# Fitting a nanobody to a HigA antidote protein

How do you grip a surface where greasy helical side chains sit beside acidic loop residues? Burying hydrocarbon generally pays, but polar groups stripped of water need new partners. That is the problem a nanobody faces on the HigA family addiction module antidote protein from *Sutterella*.

Target sequence: MAQQNKGKGRSRRSGSGSTKGQNTLQHPGAVLAQILEDTPTALAAKWFSLSEAELLAVLEGRAPMTAAMAQQAGAVFGTGSAPWLEMQSAWDAAHAETNAPQH

Starting nanobody: QWQLVESGGGLVQAGGSLRLSCTASGFTNIIVGMGWYRQTAGNEREWVAFIYNSGKAMYADSVKGRFTISRDNAKNTVYLQMNSLKPEDTAVYYCAAKELALIPGILVVKRYWGQGTPVTVSS

Here is the predicted structure of the unmutated complex.
């Protein structure tokens, strides 16, 4: 509720080049990219059993995080797959523009 | 309250070894990985090594073959074994942890830093 009450204030702005205040949803690939920031993409692709191109597509939000990928993320990071699947599902629901939202 | 407690720094001759450790405590969410960065005067902090919860580890090219990162699952502790040290390894070494919190439909990644431990490698 309080938009800029904390002592740091605009921490969202000072933290990075945030472009828009769409802070409710992110593609799970964007979160994965933040975690993997310092990991070479070729190495991470091997961990996920993907080609580099397949991994990059997910990291850039151009492809969904599949259930298999969510399982692997859950194993690599120790989170289990559920948080990843839930985030992808929320993303899909918010971005289902070709399927007119009724719910 | 969260803590990252570092130890193991110091002065060592070139060719020598040091072992850094970092113990994490007080985090309320899952730590997905921990690692080490280093910084020399006048330069940006640079990544050295990182290990994920699974034990998957990776290294900067400048330290591959000389440094080994490992994790003690029971102690929530990571170690950096630094062998064959060179004067250019002289830096302040910072433990880092990445925490992942789930808020329904939102994953938040937070990075935390230790206080830093100086390493000096003399020639």
């Amino acid at each position: 509720m309080a938009q800029q009450n904390k002592g740091k204030g605009r921490s969202r702005r000072s933290g990075s080049g945030s472009t828009k205040g769409q802070n409710t949803l992110q593609h799970p690939g964007a979160v994965l990219a933040q975690i993997l920031e310092d990991t070479p993409t070729a190495l991470a692709a091997k961990w996920f059993s993907l080609s580099e191109a397949e991994l990059l597509a997910v990291l850039e939000g151009r492809a969904p995080m599949t259930a298999a990928m969510a399982q692997q993320a859950g194993a690599v990071f120790g989170t289990g797959s559920a948080p990843w699947l839930e985030m992808q599902s929320a993303w899909d629901a918010a971005h289902a523009e070709t399927n007119a939202p009724q719910h | 309250q969260w803590q990252l407690v570092e130890s193991g720094g110091g002065l060592v001759q070139a060719g020598g070894s040091l072992r850094l450790s970092c113990t994490a405590s007080g985090f309320t969410n899952i730590i997905v990985g921990m690692g080490w960065y280093r910084q020399t005067a006048g330069n940006e902090r640079e990544w050295v090594a990182f290990i994920y919860n699974s034990g998957k580890a990776m290294y900067a090219d400048s330290v591959k073959g000389r440094f080994t990162i490992s994790r003690d699952n029971a102690k929530n502790t990571v170690y950096l074994q630094m062998n064959s040290l060179k004067p250019e390894d002289t830096a302040v070494y910072y433990c880092a942890a990445k925490e992942l919190a789930l808020i329904p439909g939102i994953l938040v990644v937070k990075r935390y830093w230790g206080q830093g431990t100086p390493v000096t490698v003399s020639s």

All structures and binding effects here are computed, not measured. Numbering runs sequentially along each chain rather than following an antibody scheme. Each step makes substitutions in the incumbent, the best binder so far, within its recognition loops (CDR1 to CDR3).

## 1. Ile31Tyr

In CDR1, Ile31 only grazes target Phe77. What's the binding verdict on Ile31Tyr?

Prediction: Unfavorable, with much weaker binding. Tyrosine also grazes Phe77, but binder Tyr52 loses its hydrogen bond to the target's Ile35 backbone, and binder Asn53 leaves target Phe77 and Gly78. The larger ring may disturb neighboring CDR2.

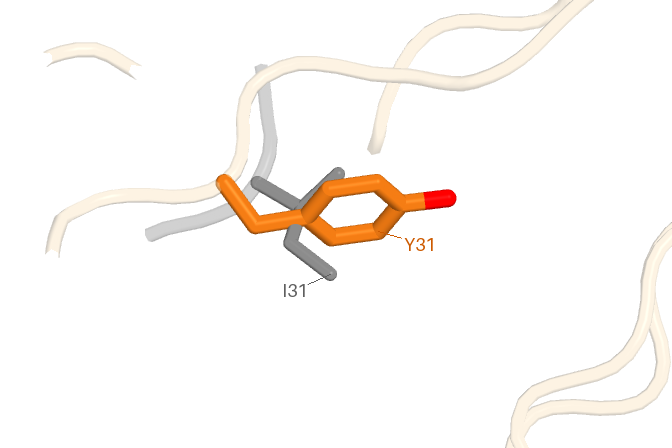
Ile31Tyr, with the old side chain gray and the new orange; target residues, blue in other close-ups, are too distant to appear. Each close-up shows one of several predicted models, with close polar atoms joined by dashes; the description keeps to bonds found in a majority of the models.

## 2. Tyr52Phe

CDR2's Tyr52 nestles among target Ile35, Leu36, Trp47, Val76 and Phe77, hydrogen-bonding to Thr39 and the Ile35 backbone. Is Tyr52Phe neutral for binding?

Prediction: Yes, so the incumbent stays. Phenylalanine keeps the hydrophobic contacts without those bonds, suggesting that the hydroxyl adds little.

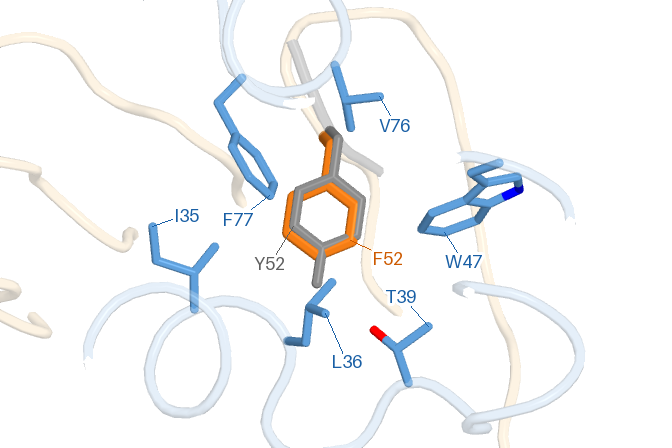
Tyr52Phe among target Ile35, Leu36, Thr39, Trp47, Val76 and Phe77.

## 3. Tyr52Arg + Asn53Gln

Beside Tyr52 and its hydrophobic patch, binder Asn53 rests against target Phe77 and Gly78. Would Tyr52Arg + Asn53Gln make a stronger or weaker binder?

Prediction: Far weaker. No reliable bound arrangement emerges. Burying arginine's charge is a plausible cost, though glutamine may contribute.

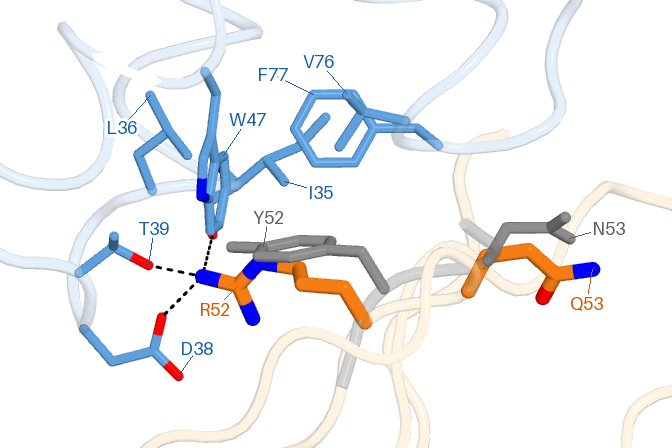
Tyr52Arg + Asn53Gln with target Ile35, Trp47 and Phe77.

## 4. Val32Leu + Tyr52Asp

Binder Val32, like Tyr52, touches target Phe77. How does binding fare with Val32Leu + Tyr52Asp?

Prediction: It weakens sharply. Leu32 meets target Ile35, Asp52 finds no lasting partner, and binder Asn53 and Ser54 lose contacts along target Val76 to Gly78. A carboxylate probably suits this greasy patch poorly, but its effect is not isolated.

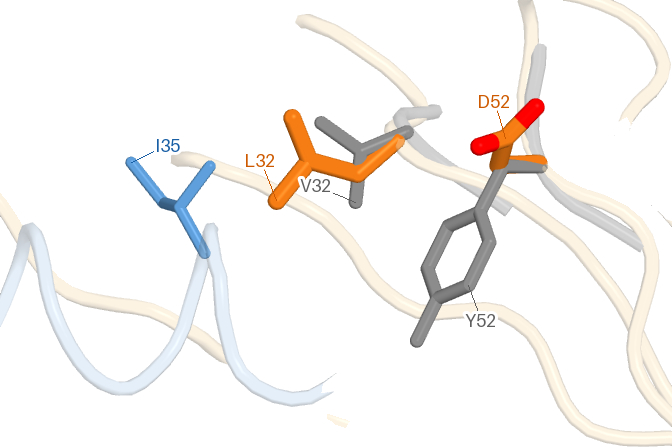
Val32Leu + Tyr52Asp near target Ile35, with the old binder overlaid on the new pose.

## 5. Val32Trp + Ser54Tyr

Val32 leans on target Phe77, while Ser54 hydrogen-bonds to the target's Val76 backbone. Would Val32Trp + Ser54Tyr leave binding unchanged?

Prediction: No, it is highly detrimental. The binder cannot be placed with confidence. Two bulky rings may overcrowd sites that held small side chains.

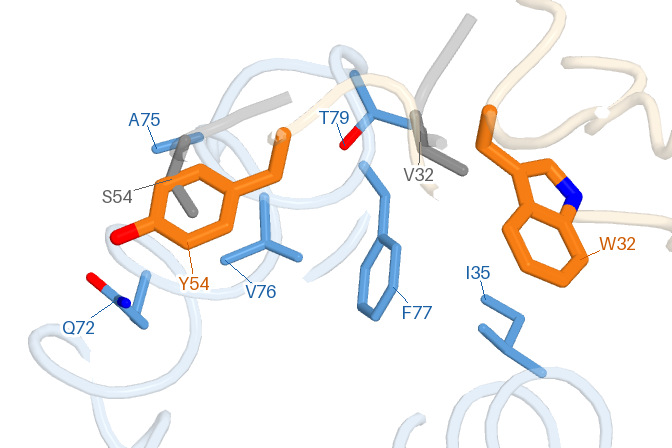
Val32Trp + Ser54Tyr with target Ile35, Val76 and Phe77.

## 6. Met58Ser

CDR2's Met58 lies across target Thr39, Leu43 and Trp47. Is the binder stronger or weaker with Met58Ser?

Prediction: Stronger, and this becomes the incumbent. Serine touches only Thr39 but hydrogen-bonds to it. Binder Asn53 also gains a bond to the target's Phe77 backbone while leaving Gly78. A small polar residue may let CDR2 settle better.

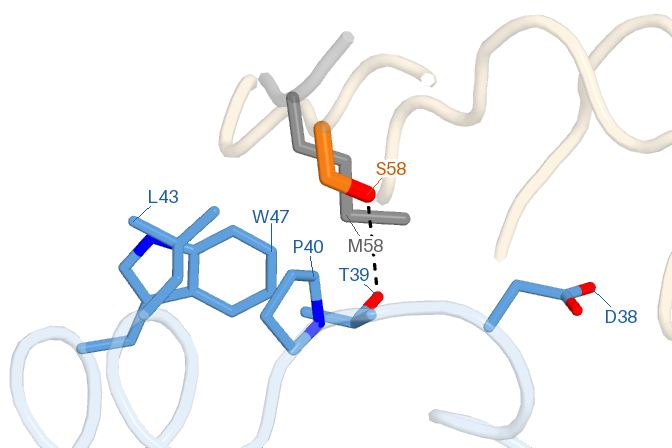
Met58Ser beside target Thr39, Leu43 and Trp47.

## 7. Ile106Gln

In CDR3, Ile106 contacts target Thr24. What's the verdict on Ile106Gln?

Prediction: No real change in binding, and the incumbent stands. The pose shifts, and glutamine merely brushes target Thr24 and Met87, so isoleucine's contact seems dispensable.

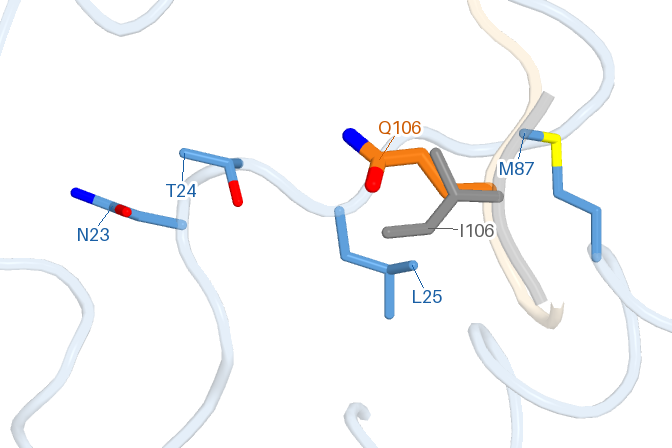
Ile106Gln near target Thr24 and Met87.

## 8. Arg111Ile

CDR3's Arg111 forms a salt bridge with target Glu37. Is Arg111Ile neutral as far as binding goes?

Prediction: Yes, and it is not kept. Isoleucine makes no persistent contact. Perhaps the bridge only just repays the cost of pulling water from its charges.

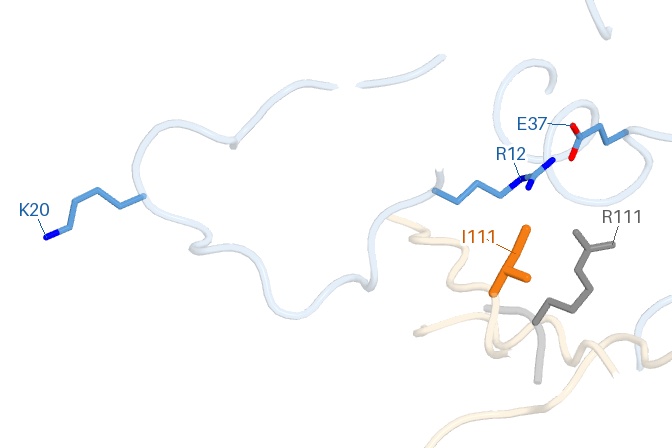
Arg111Ile with target Arg12, Lys20 and Glu37.

## 9. Leu107Tyr + Lys110Asn

Also in CDR3, Leu107 sits against target Val31, Pro83, Trp84 and Met87, while Lys110 has no stable partner. Would Leu107Tyr + Lys110Asn strengthen or weaken binding?

Prediction: Strengthen it, and both substitutions carry forward. In a shifted pose, Tyr107 still touches target Pro83 and Met87, and hydrogen-bonds to Glu86 and, through its own backbone, to Gln26. Asn110 skims target Arg10 and Arg13. Binder Asn53, Lys98 and Ile106 gain contacts with target Gly78, Glu37 and Gln26, respectively.

Tyrosine's polar-tipped ring plausibly suits this mixed surface, but removing a positive charge near target arginines could also help.

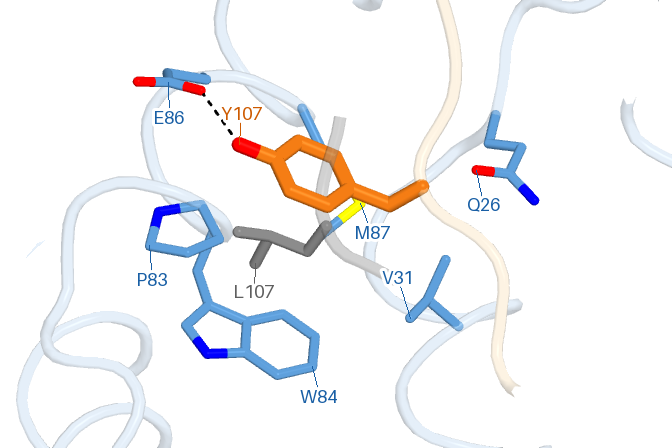
Leu107Tyr among target Gln26, Pro83, Glu86 and Met87.

## 10. Asn53Ala + Lys56Arg

Asn53 bonds to the target's Phe77 backbone, and CDR2's Lys56 lies against target Trp47. What's the verdict on Asn53Ala + Lys56Arg?

Prediction: Binding is about the same, so neither is kept. Alanine still touches Phe77 and arginine Trp47, suggesting that the lost hydrogen bond is not essential.

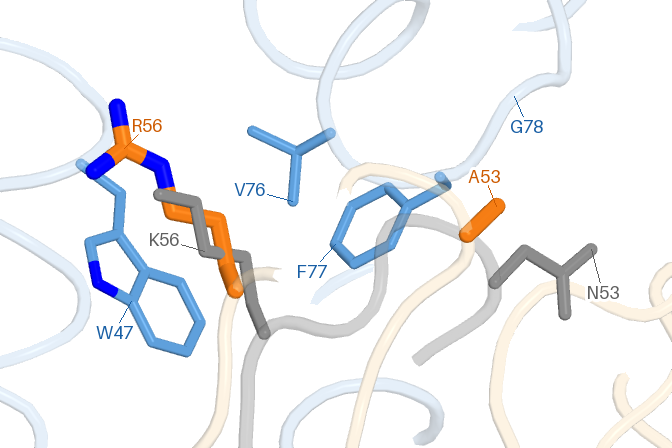
Asn53Ala + Lys56Arg beside target Trp47 and Phe77.

## 11. Lys56Asn

Lys56 offers target Trp47 a long, flexible side chain. Is Lys56Asn a neutral change?

Prediction: Yes, and the incumbent remains. Asparagine keeps that contact. As the pose shifts, binder Asn53 gains a backbone bond with target Val76 and binder Lys98 loses its packing against target Glu37, possibly an even trade.

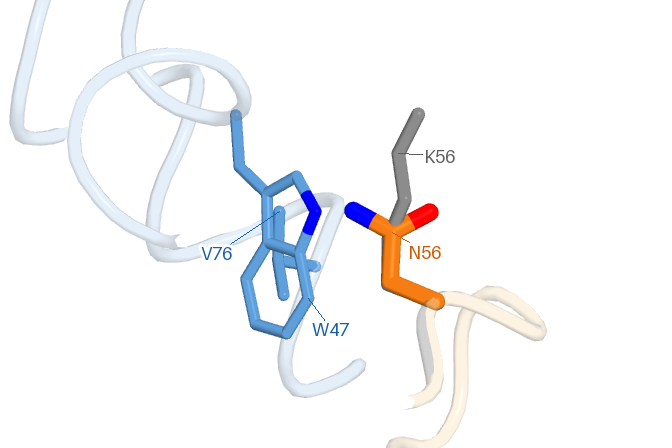
Lys56Asn near target Trp47 and Val76.

## 12. Asn53Thr + Arg111Asp

Asn53 touches target Phe77 and Gly78, and Arg111 pairs with target Glu37. Would Asn53Thr + Arg111Asp bind more strongly or more weakly?

Prediction: Neither, so the incumbent holds. Threonine reproduces asparagine's contacts. The pose moves, Asp111 sits near the like-charged Glu37, and binder Lys98 loses its bond to the target's Ile35 backbone. The contacts do not explain why this costs so little.

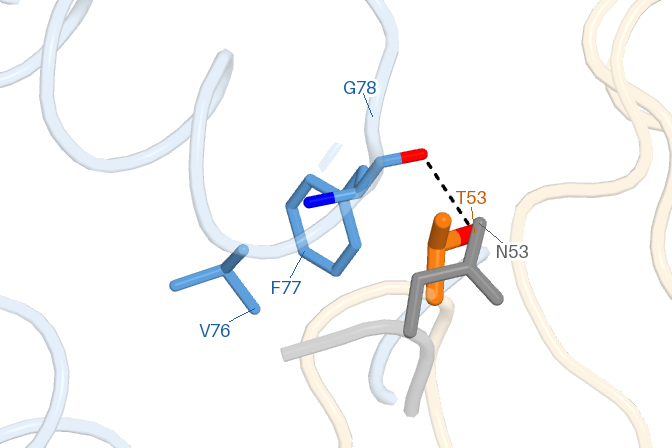
Asn53Thr with target Val76, Phe77 and Gly78.

## 13. Tyr52Val + Ile106Ser

Tyr52 covers the hydrophobic patch, while Ile106 meets target Thr24 and Gln26. How does binding fare with Tyr52Val + Ile106Ser?

Prediction: Much as before, and the pair is dropped. Valine touches target Trp47, Val76 and Phe77, while serine makes only glancing contacts. Position 52 appears to need nonpolar character more than a ring.

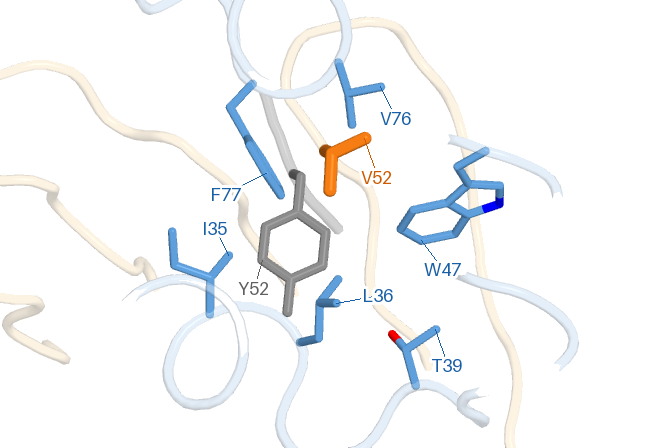
Tyr52Val among target Ile35, Trp47, Val76 and Phe77.

## 14. Lys56Asn + Ala57Lys

Lys56 rests on target Trp47, and Ala57 just reaches target Leu43 and Trp47. Is Lys56Asn + Ala57Lys neutral for binding?

Prediction: Yes, leaving the incumbent in place. Both positions keep their contacts, and binder Asn53 again gains a backbone bond with target Val76. Lys57 probably extends toward water.

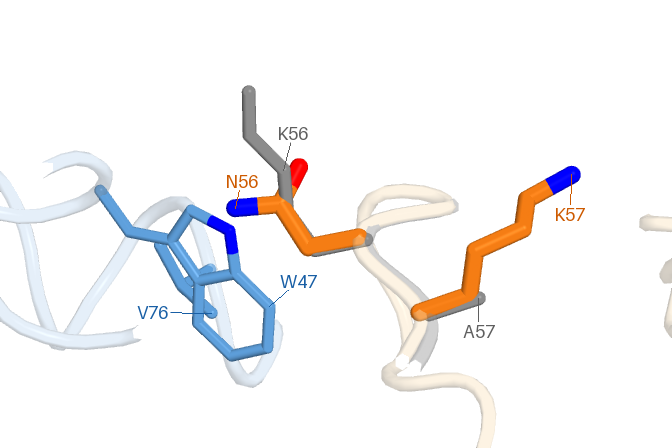
Lys56Asn + Ala57Lys near target Trp47 and Val76.

## 15. Ser54Asn

Ser54 uses both its backbone and its hydroxyl to bond to the target's Val76 backbone. Would you call Ser54Asn stronger or weaker?

Prediction: Comparable, so serine stays. In a shifted pose, asparagine loses the side-chain bond, keeps the backbone one and adds contact with target Ala75. The backbone pairing may matter more than the hydroxyl.

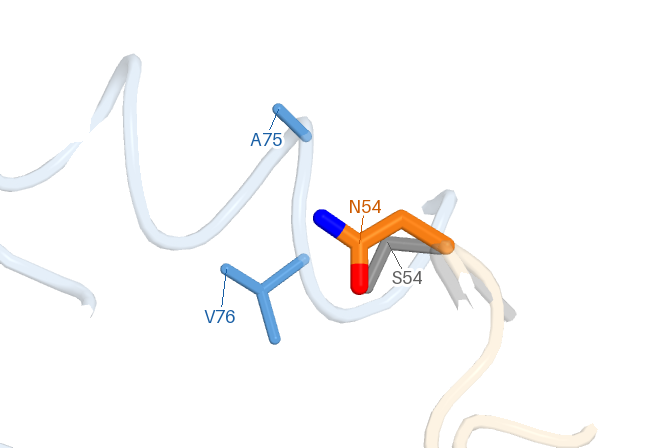
Ser54Asn beside target Ala75 and Val76.

## 16. Ser58Met + Tyr112Phe

Ser58 hydrogen-bonds to target Thr39, while CDR3's Tyr112 has no consistent target contact. What's the verdict on Ser58Met + Tyr112Phe?

Prediction: Unfavorable, with weaker binding. The pose shifts, and methionine regains target Leu43 and Trp47 but forfeits the hydrogen bond. Phe112 stays unengaged. Since this reverses step 6, position 58 is the likelier cause.

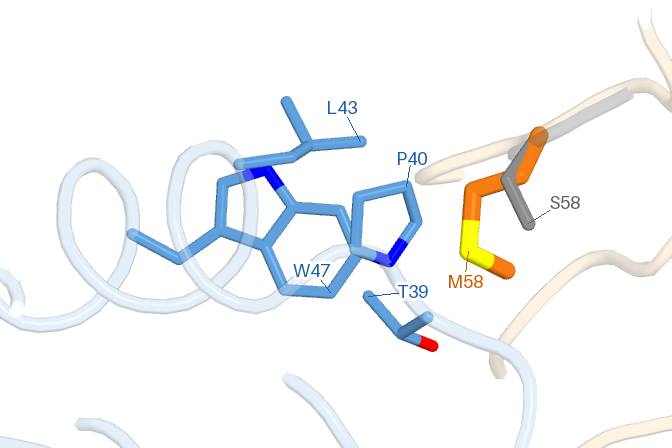
Ser58Met near target Thr39, Leu43 and Trp47, with the old binder overlaid on the new pose.

## 17. Ile106Tyr

Ile106 lies against target Thr24 and Gln26. Is Ile106Tyr neutral for binding?

Prediction: Yes, and the incumbent stays. Tyrosine touches the same residues, suggesting that this target loop accepts varied side chains.

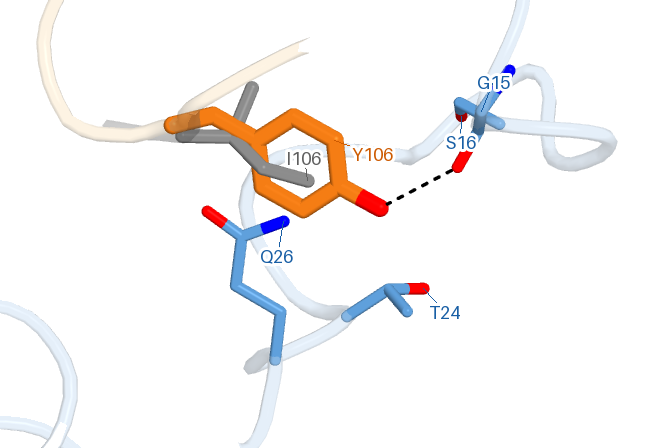
Ile106Tyr with target Thr24 and Gln26.

## What this target wants

The best design carries Met58Ser + Leu107Tyr + Lys110Asn. It is predicted to bind far better than the start, with a confidently modelled interface.

Final nanobody: QWQLVESGGGLVQAGGSLRLSCTASGFTNIIVGMGWYRQTAGNEREWVAFIYNSGKASYADSVKGRFTISRDNAKNTVYLQMNSLKPEDTAVYYCAAKELALIPGIYVVNRYWGQGTPVTVSS

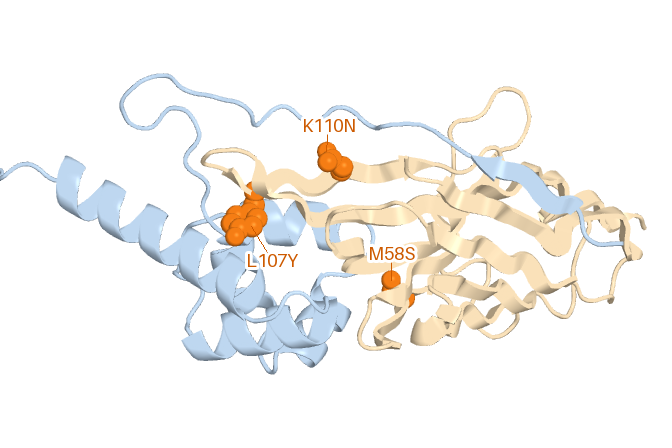
The final complex, with the target pale blue, the binder pale orange and the substituted side chains as orange spheres.

The predictions favor a nonpolar side chain or aromatic ring at binder position 52, facing the target patch around Trp47 and Phe77. Nearby, they favor a compact residue at 54 that preserves backbone pairing with target Val76, and serine at 58 to bond with target Thr39. In CDR3, they favor Tyr107, against target Pro83, Glu86 and Met87, together with Asn110.

Binder positions 53, 56, 57, 106 and 111 tolerate change without predicted gain. The predictions argue against tyrosine at 31 and methionine at 58 and, on the evidence of paired substitutions only, against charge at 52 or large rings at both 32 and 54.